# Side-chain preferences at a minibinder interface with PaecuDRAFT_3176

The surface that this 89-residue minibinder covers on PaecuDRAFT_3176, a UPF0342 protein from *Paenibacillus*, is largely helical. One part consists of two helices and their connecting loop, and another lies along a helix nearer the C-terminus.

Target sequence: MNVHDKAYELAKSLRECPEAQALKAARAAVNGEAEASRMLNEFLERQHQLQHRMMGGEEPSPADLEMMNKLYEVLALNPLISRYFEAERRFGVMFDDVNRILGEGLKSVLE

Starting binder: MKSKEEIAKELYEKYEEPFENYARQVFGANPELAKKLGVKSTKSKDLKKFFERLAKKPIESFLNGKYTERMLNIVFRLFVDWFFFLASS

All structures here are computed, and every outcome is a prediction drawn from them rather than a measurement. Each mutant is made from, and compared with, the baseline, meaning the best design so far. Mutations are always in the binder.

## The helical faces of the target

E17A removes a helix 1 glutamate that rests against target R100. Predicted binding is essentially unchanged. Alanine makes no lasting contact, suggesting that the original one contributes little.

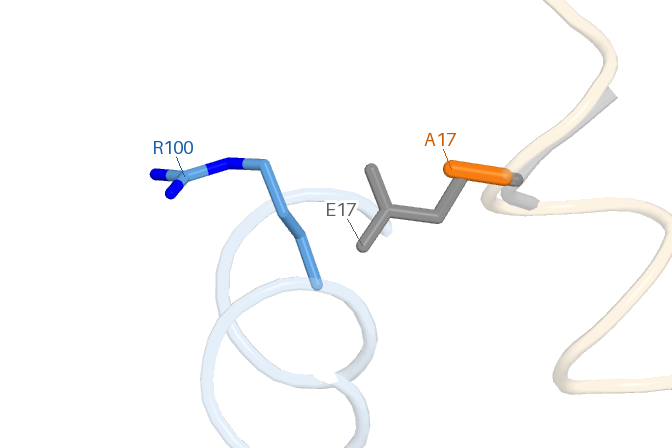
E17A beside target R100, with the old side chain in gray, the new one in orange and the target residue in blue. Only one of the repeated predictions is pictured each time, with dashes for its possible hydrogen bonds; the text follows the consensus of the predictions, so the two can differ.

Y22I+W82V replaces two aromatics: Y22 touches target F95 and hydrogen-bonds to D96, while W82, in helix 4, covers target Q51 and M55. The mutant scores below the baseline. I22 only grazes F95 and cannot form the hydrogen bond. V82 keeps its partners, but binder F79 loses target M55. Smaller side chains probably fill the interface less well, though either mutation could be responsible.

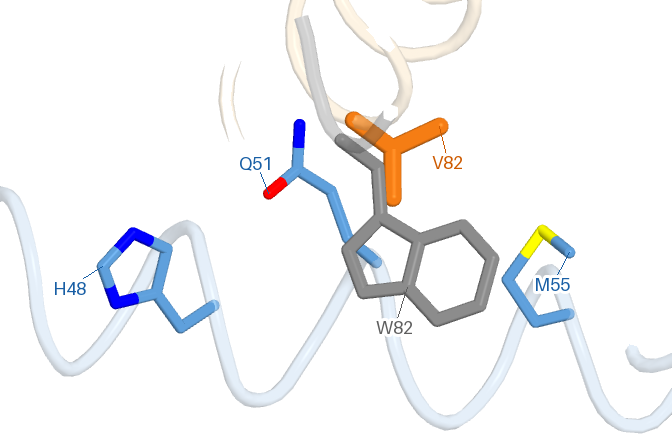
W82V with target H48, Q51 and M55.

P18N+L78Y alters a helix 1 proline that skims target D96 and a helix 4 leucine seated among target Q47, Q51 and M54. Predicted binding is greatly reduced. The binder adopts a different pose, with Y78 against target L50 and M54 and N18 still marginal. Tyrosine may be too large for the leucine's site, although its effect is not isolated.

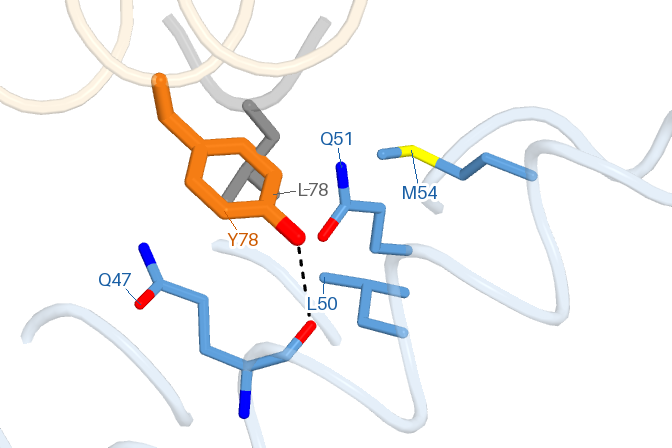
L78Y among target Q47, L50, Q51 and M54.

In K57Y+M71V, the original helix 3 lysine hardly reaches target E59, and the helix 4 methionine lies over target P62 and L65. This pair reduces predicted binding. The pose again differs, placing Y57 on target P62 and V71 by target N69 and E73, an arrangement that apparently fits less well.

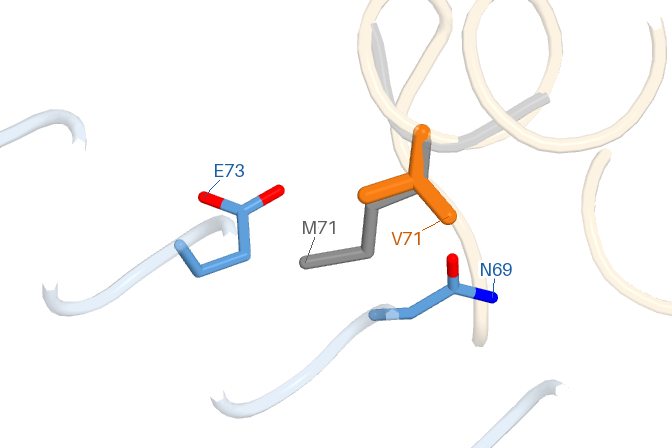
M71V near target N69 and E73, with the old binder superimposed on the new pose.

F84R exchanges a helix 4 phenylalanine that contacts target F91 and F95. Predicted binding is improved, and the mutant becomes the baseline. Arginine still lies against F95 and adds a salt bridge to target D96. Its long hydrocarbon stem and charged tip plausibly suit a site where an aromatic ring adjoins an acid.

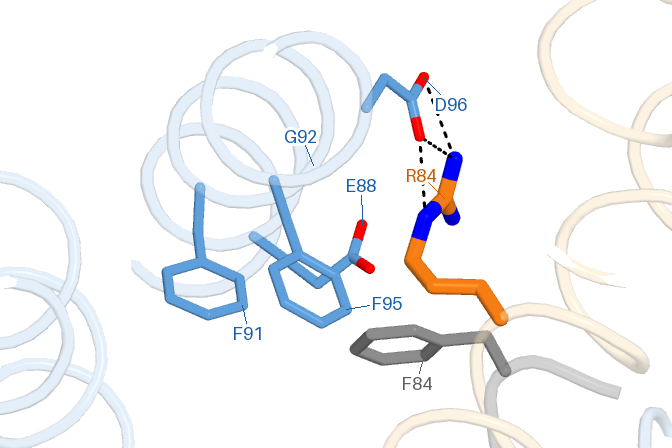
F84R with target E88, F91, G92, F95 and D96.

## Binder helix 4 and its neighbors

L37Y+I74L changes a helix 2 leucine at the fringe of target M55 and a helix 4 isoleucine against target N69. It scores above the baseline, and both mutations are carried forward. Y37 now rests on M55, while L74 meets target L65. Either nonpolar contact could account for the gain.

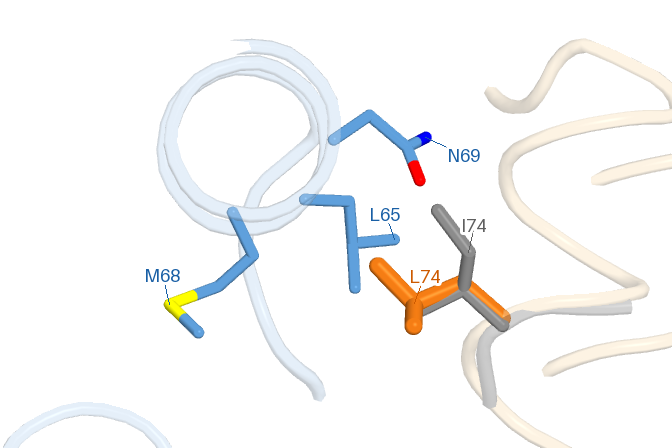
I74L with target L65, M68 and N69.

L78P+D81N replaces the leucine nestled among target Q47, L50, Q51 and M54, along with a nearby aspartate that brushes Q51. The result falls far below the baseline. P78 retains only Q51 and M54 and loses the backbone hydrogen bond to Q51, while N81 stays peripheral. Binder L74 also loses target L65, consistent with proline distorting helix 4.

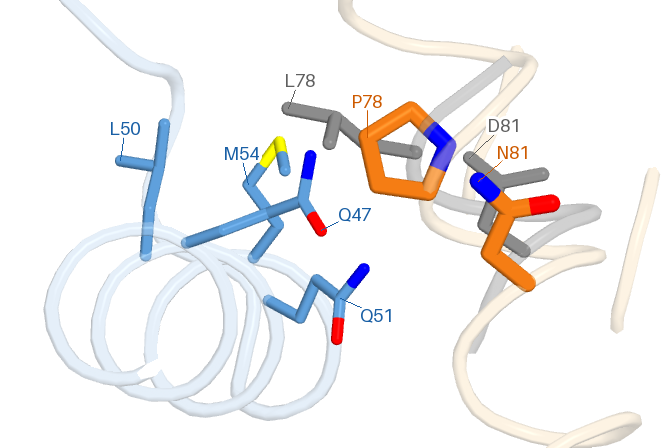
L78P+D81N with target Q47, L50, Q51 and M54.

R70K+R77H involves two helix 4 arginines: R70 touches target N69 and forms a salt bridge with E73, whereas R77 scarcely meets target Q47. Predicted binding stays about level, so the baseline stands. Lysine preserves the interactions of R70, and H77 makes no steady contact, probably at little cost.

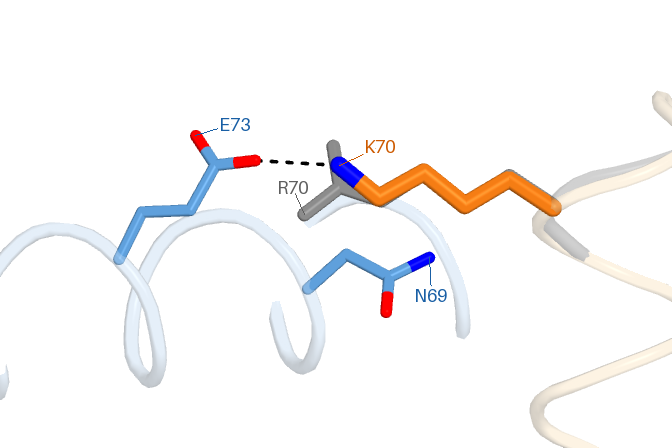
R70K opposite target N69 and E73.

Y37L+R84F restores two starting residues, replacing the tyrosine on target M55 and the arginine at target F95 and D96. Predicted binding is sharply reduced. L37 has no stable partner, and F84 regains target F91 but lacks the salt bridge. This agrees with the earlier result for F84R alone, while leaving the share of position 37 uncertain.

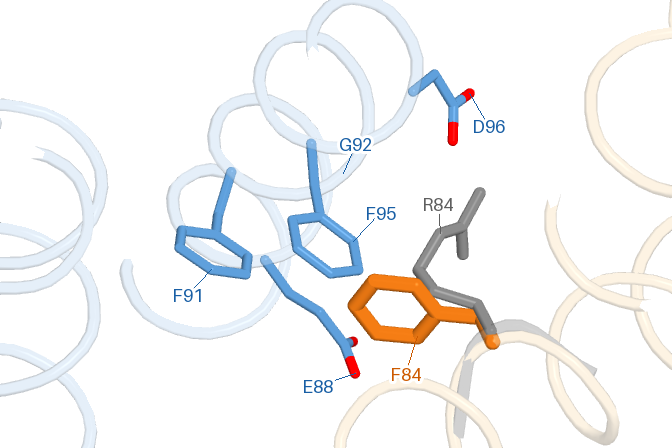
R84F with target E88, F91, G92, F95 and D96.

S88L enlarges a serine near the end of helix 4 that touches target F95. The mutant scores about the same as the baseline and is not retained. Leucine meets the same ring, so extra bulk here seems to offer little.

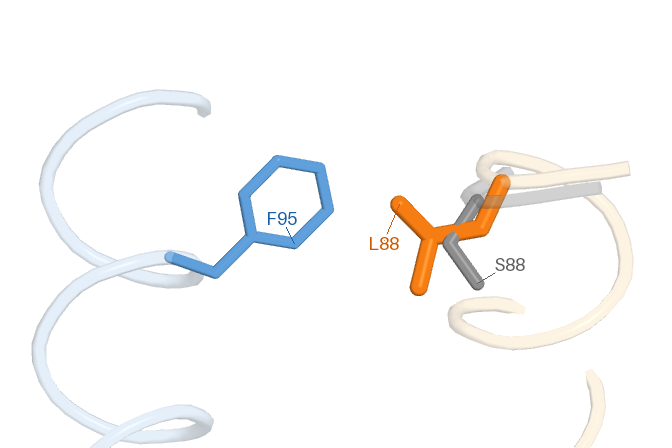
S88L beside target F95.

## The target's loop and C-terminal end

S44Q+M71W alters a serine at the start of helix 3, in faint contact with target K107, and the methionine against target P62, L65 and E66. Predicted binding is reduced. Q44 makes a backbone hydrogen bond with target L110, and W71 reaches target E59 and bonds to the backbone of P60. Binder Y67, however, loses its own hydrogen bonds to E59 and P60 and its contact with L65, suggesting that tryptophan displaces a useful neighbor.

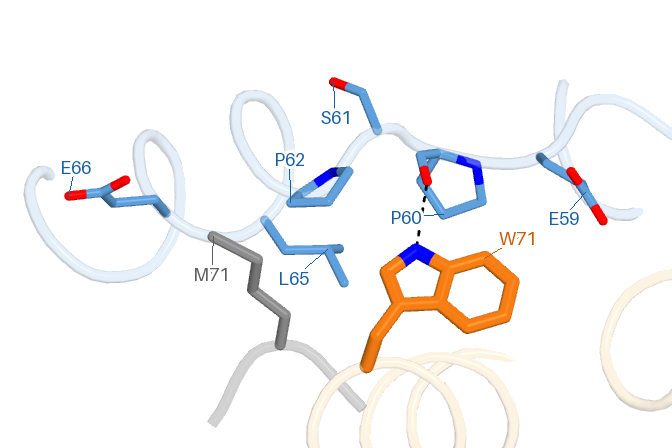
M71W with target E59, P60, S61, P62, L65 and E66.

G28L+F85Q changes positions in helices 1 and 4, neither in steady contact with the target. The mutant scores above the baseline and replaces it. L28 settles against target L110, binder R24 gains target L106 and K107, and Q85 only skirts target H48 and Q51. Wider coverage of the C-terminal helix is a likely explanation, but neither mutation is tested alone.

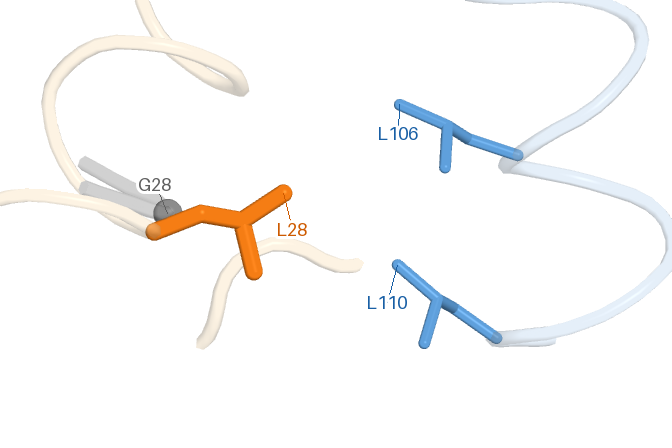
G28L with target L106 and L110.

K66Y replaces a loop lysine that forms a salt bridge with target E59 and leans on P62. Predicted binding shows no clear change, and lysine stays. Tyrosine keeps only the P62 contact, which suggests that this salt bridge is dispensable.

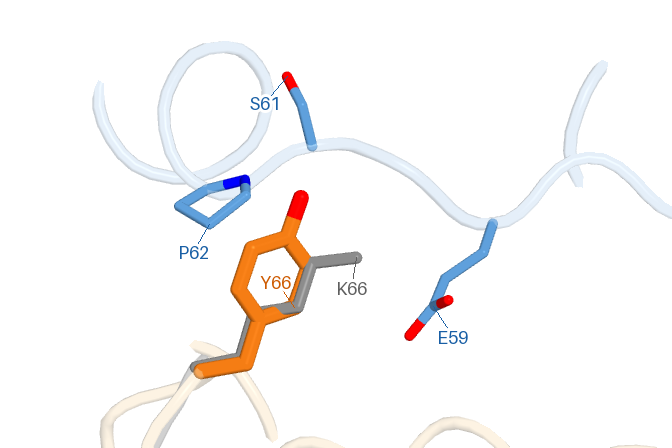
K66Y near target E59, S61 and P62.

## The surfaces around target N69 and D96

M71Q+R84K substitutes the methionine on target P62 and L65 and the arginine that, in this baseline's model, contacts only target F95. The pair scores level with the baseline and is not kept. Q71 still touches L65 and hydrogen-bonds to target E66 and the P62 backbone, while K84 forms a salt bridge with target D96. Both replacements are flexible and similar in length to the originals, which may explain the tolerance.

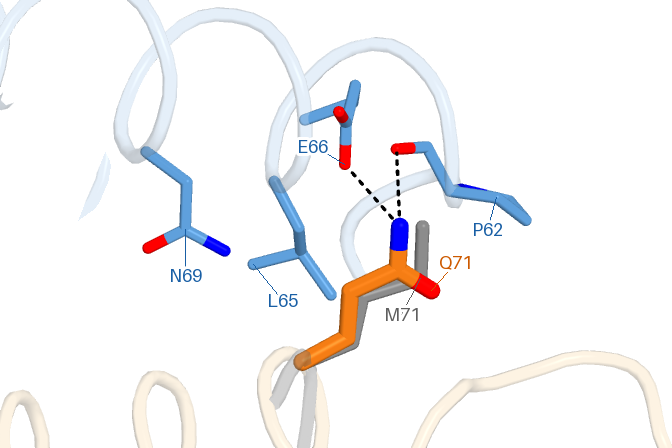
M71Q with target P62, L65, E66 and N69.

Y22D+F79L removes the tyrosine spanning target F95, D96 and N99 and a helix 4 phenylalanine over target M54 and M55. It scores below the baseline. D22 makes just a hydrogen bond to N99, and L79 reaches only M54. Lost aromatic surface, or a negative charge placed near D96, could explain the decline.

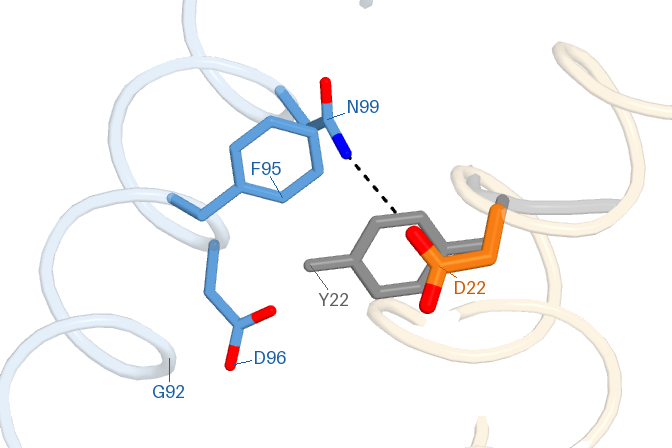
Y22D with target G92, F95, D96 and N99.

R70Q neutralizes the arginine that lies along target N69 and pairs with E73. Predicted binding is about unchanged, leaving the baseline in place. Glutamine hardly engages either residue, so this salt bridge also appears to add little.

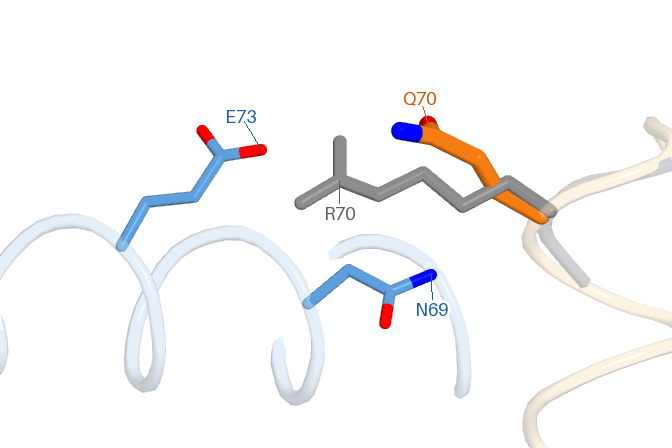
R70Q opposite target N69 and E73.

## The interface as a whole

The best design of the series carries G28L+L37Y+I74L+F84R+F85Q, and its predicted binding is far above that of the starting binder.

Final binder: MKSKEEIAKELYEKYEEPFENYARQVFLANPELAKKYGVKSTKSKDLKKFFERLAKKPIESFLNGKYTERMLNLVFRLFVDWFRQLASS

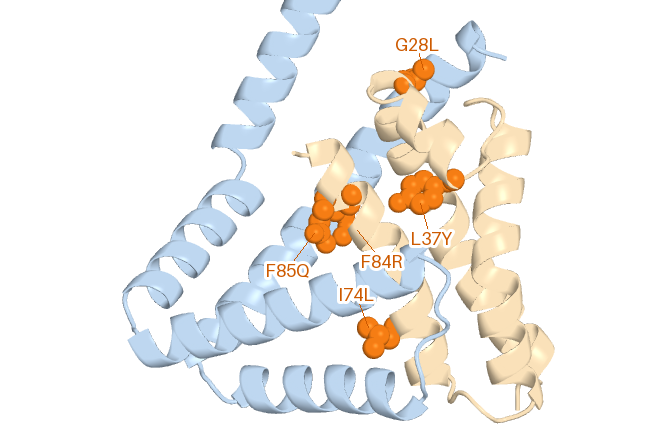
The final complex, with the target in pale blue, the binder in pale orange and side chains that differ from the start as orange spheres.

The predictions favor a nonpolar core over target Q51, M54, M55 and L65, built from binder leucines at 74 and 78 and aromatics at 37, 79 and 82. At the target's loop, binder Y67 supplies hydrogen bonds, and position 71 accepts a slender methionine or glutamine. Along the C-terminal helix, the favored designs have tyrosine at 22 and a long basic side chain at 84 near target F95 and D96, plus leucine at 28 against target L110, accompanied by glutamine at 85. Except at position 84, support for these preferences comes from paired mutations or modeled contacts.

Binder positions 17, 66, 70 and 88 tolerate the substitutions tried. The predictions argue against proline or tyrosine at 78, valine or tryptophan at 71, phenylalanine at 84, and shrinking Y22 together with F79 or W82.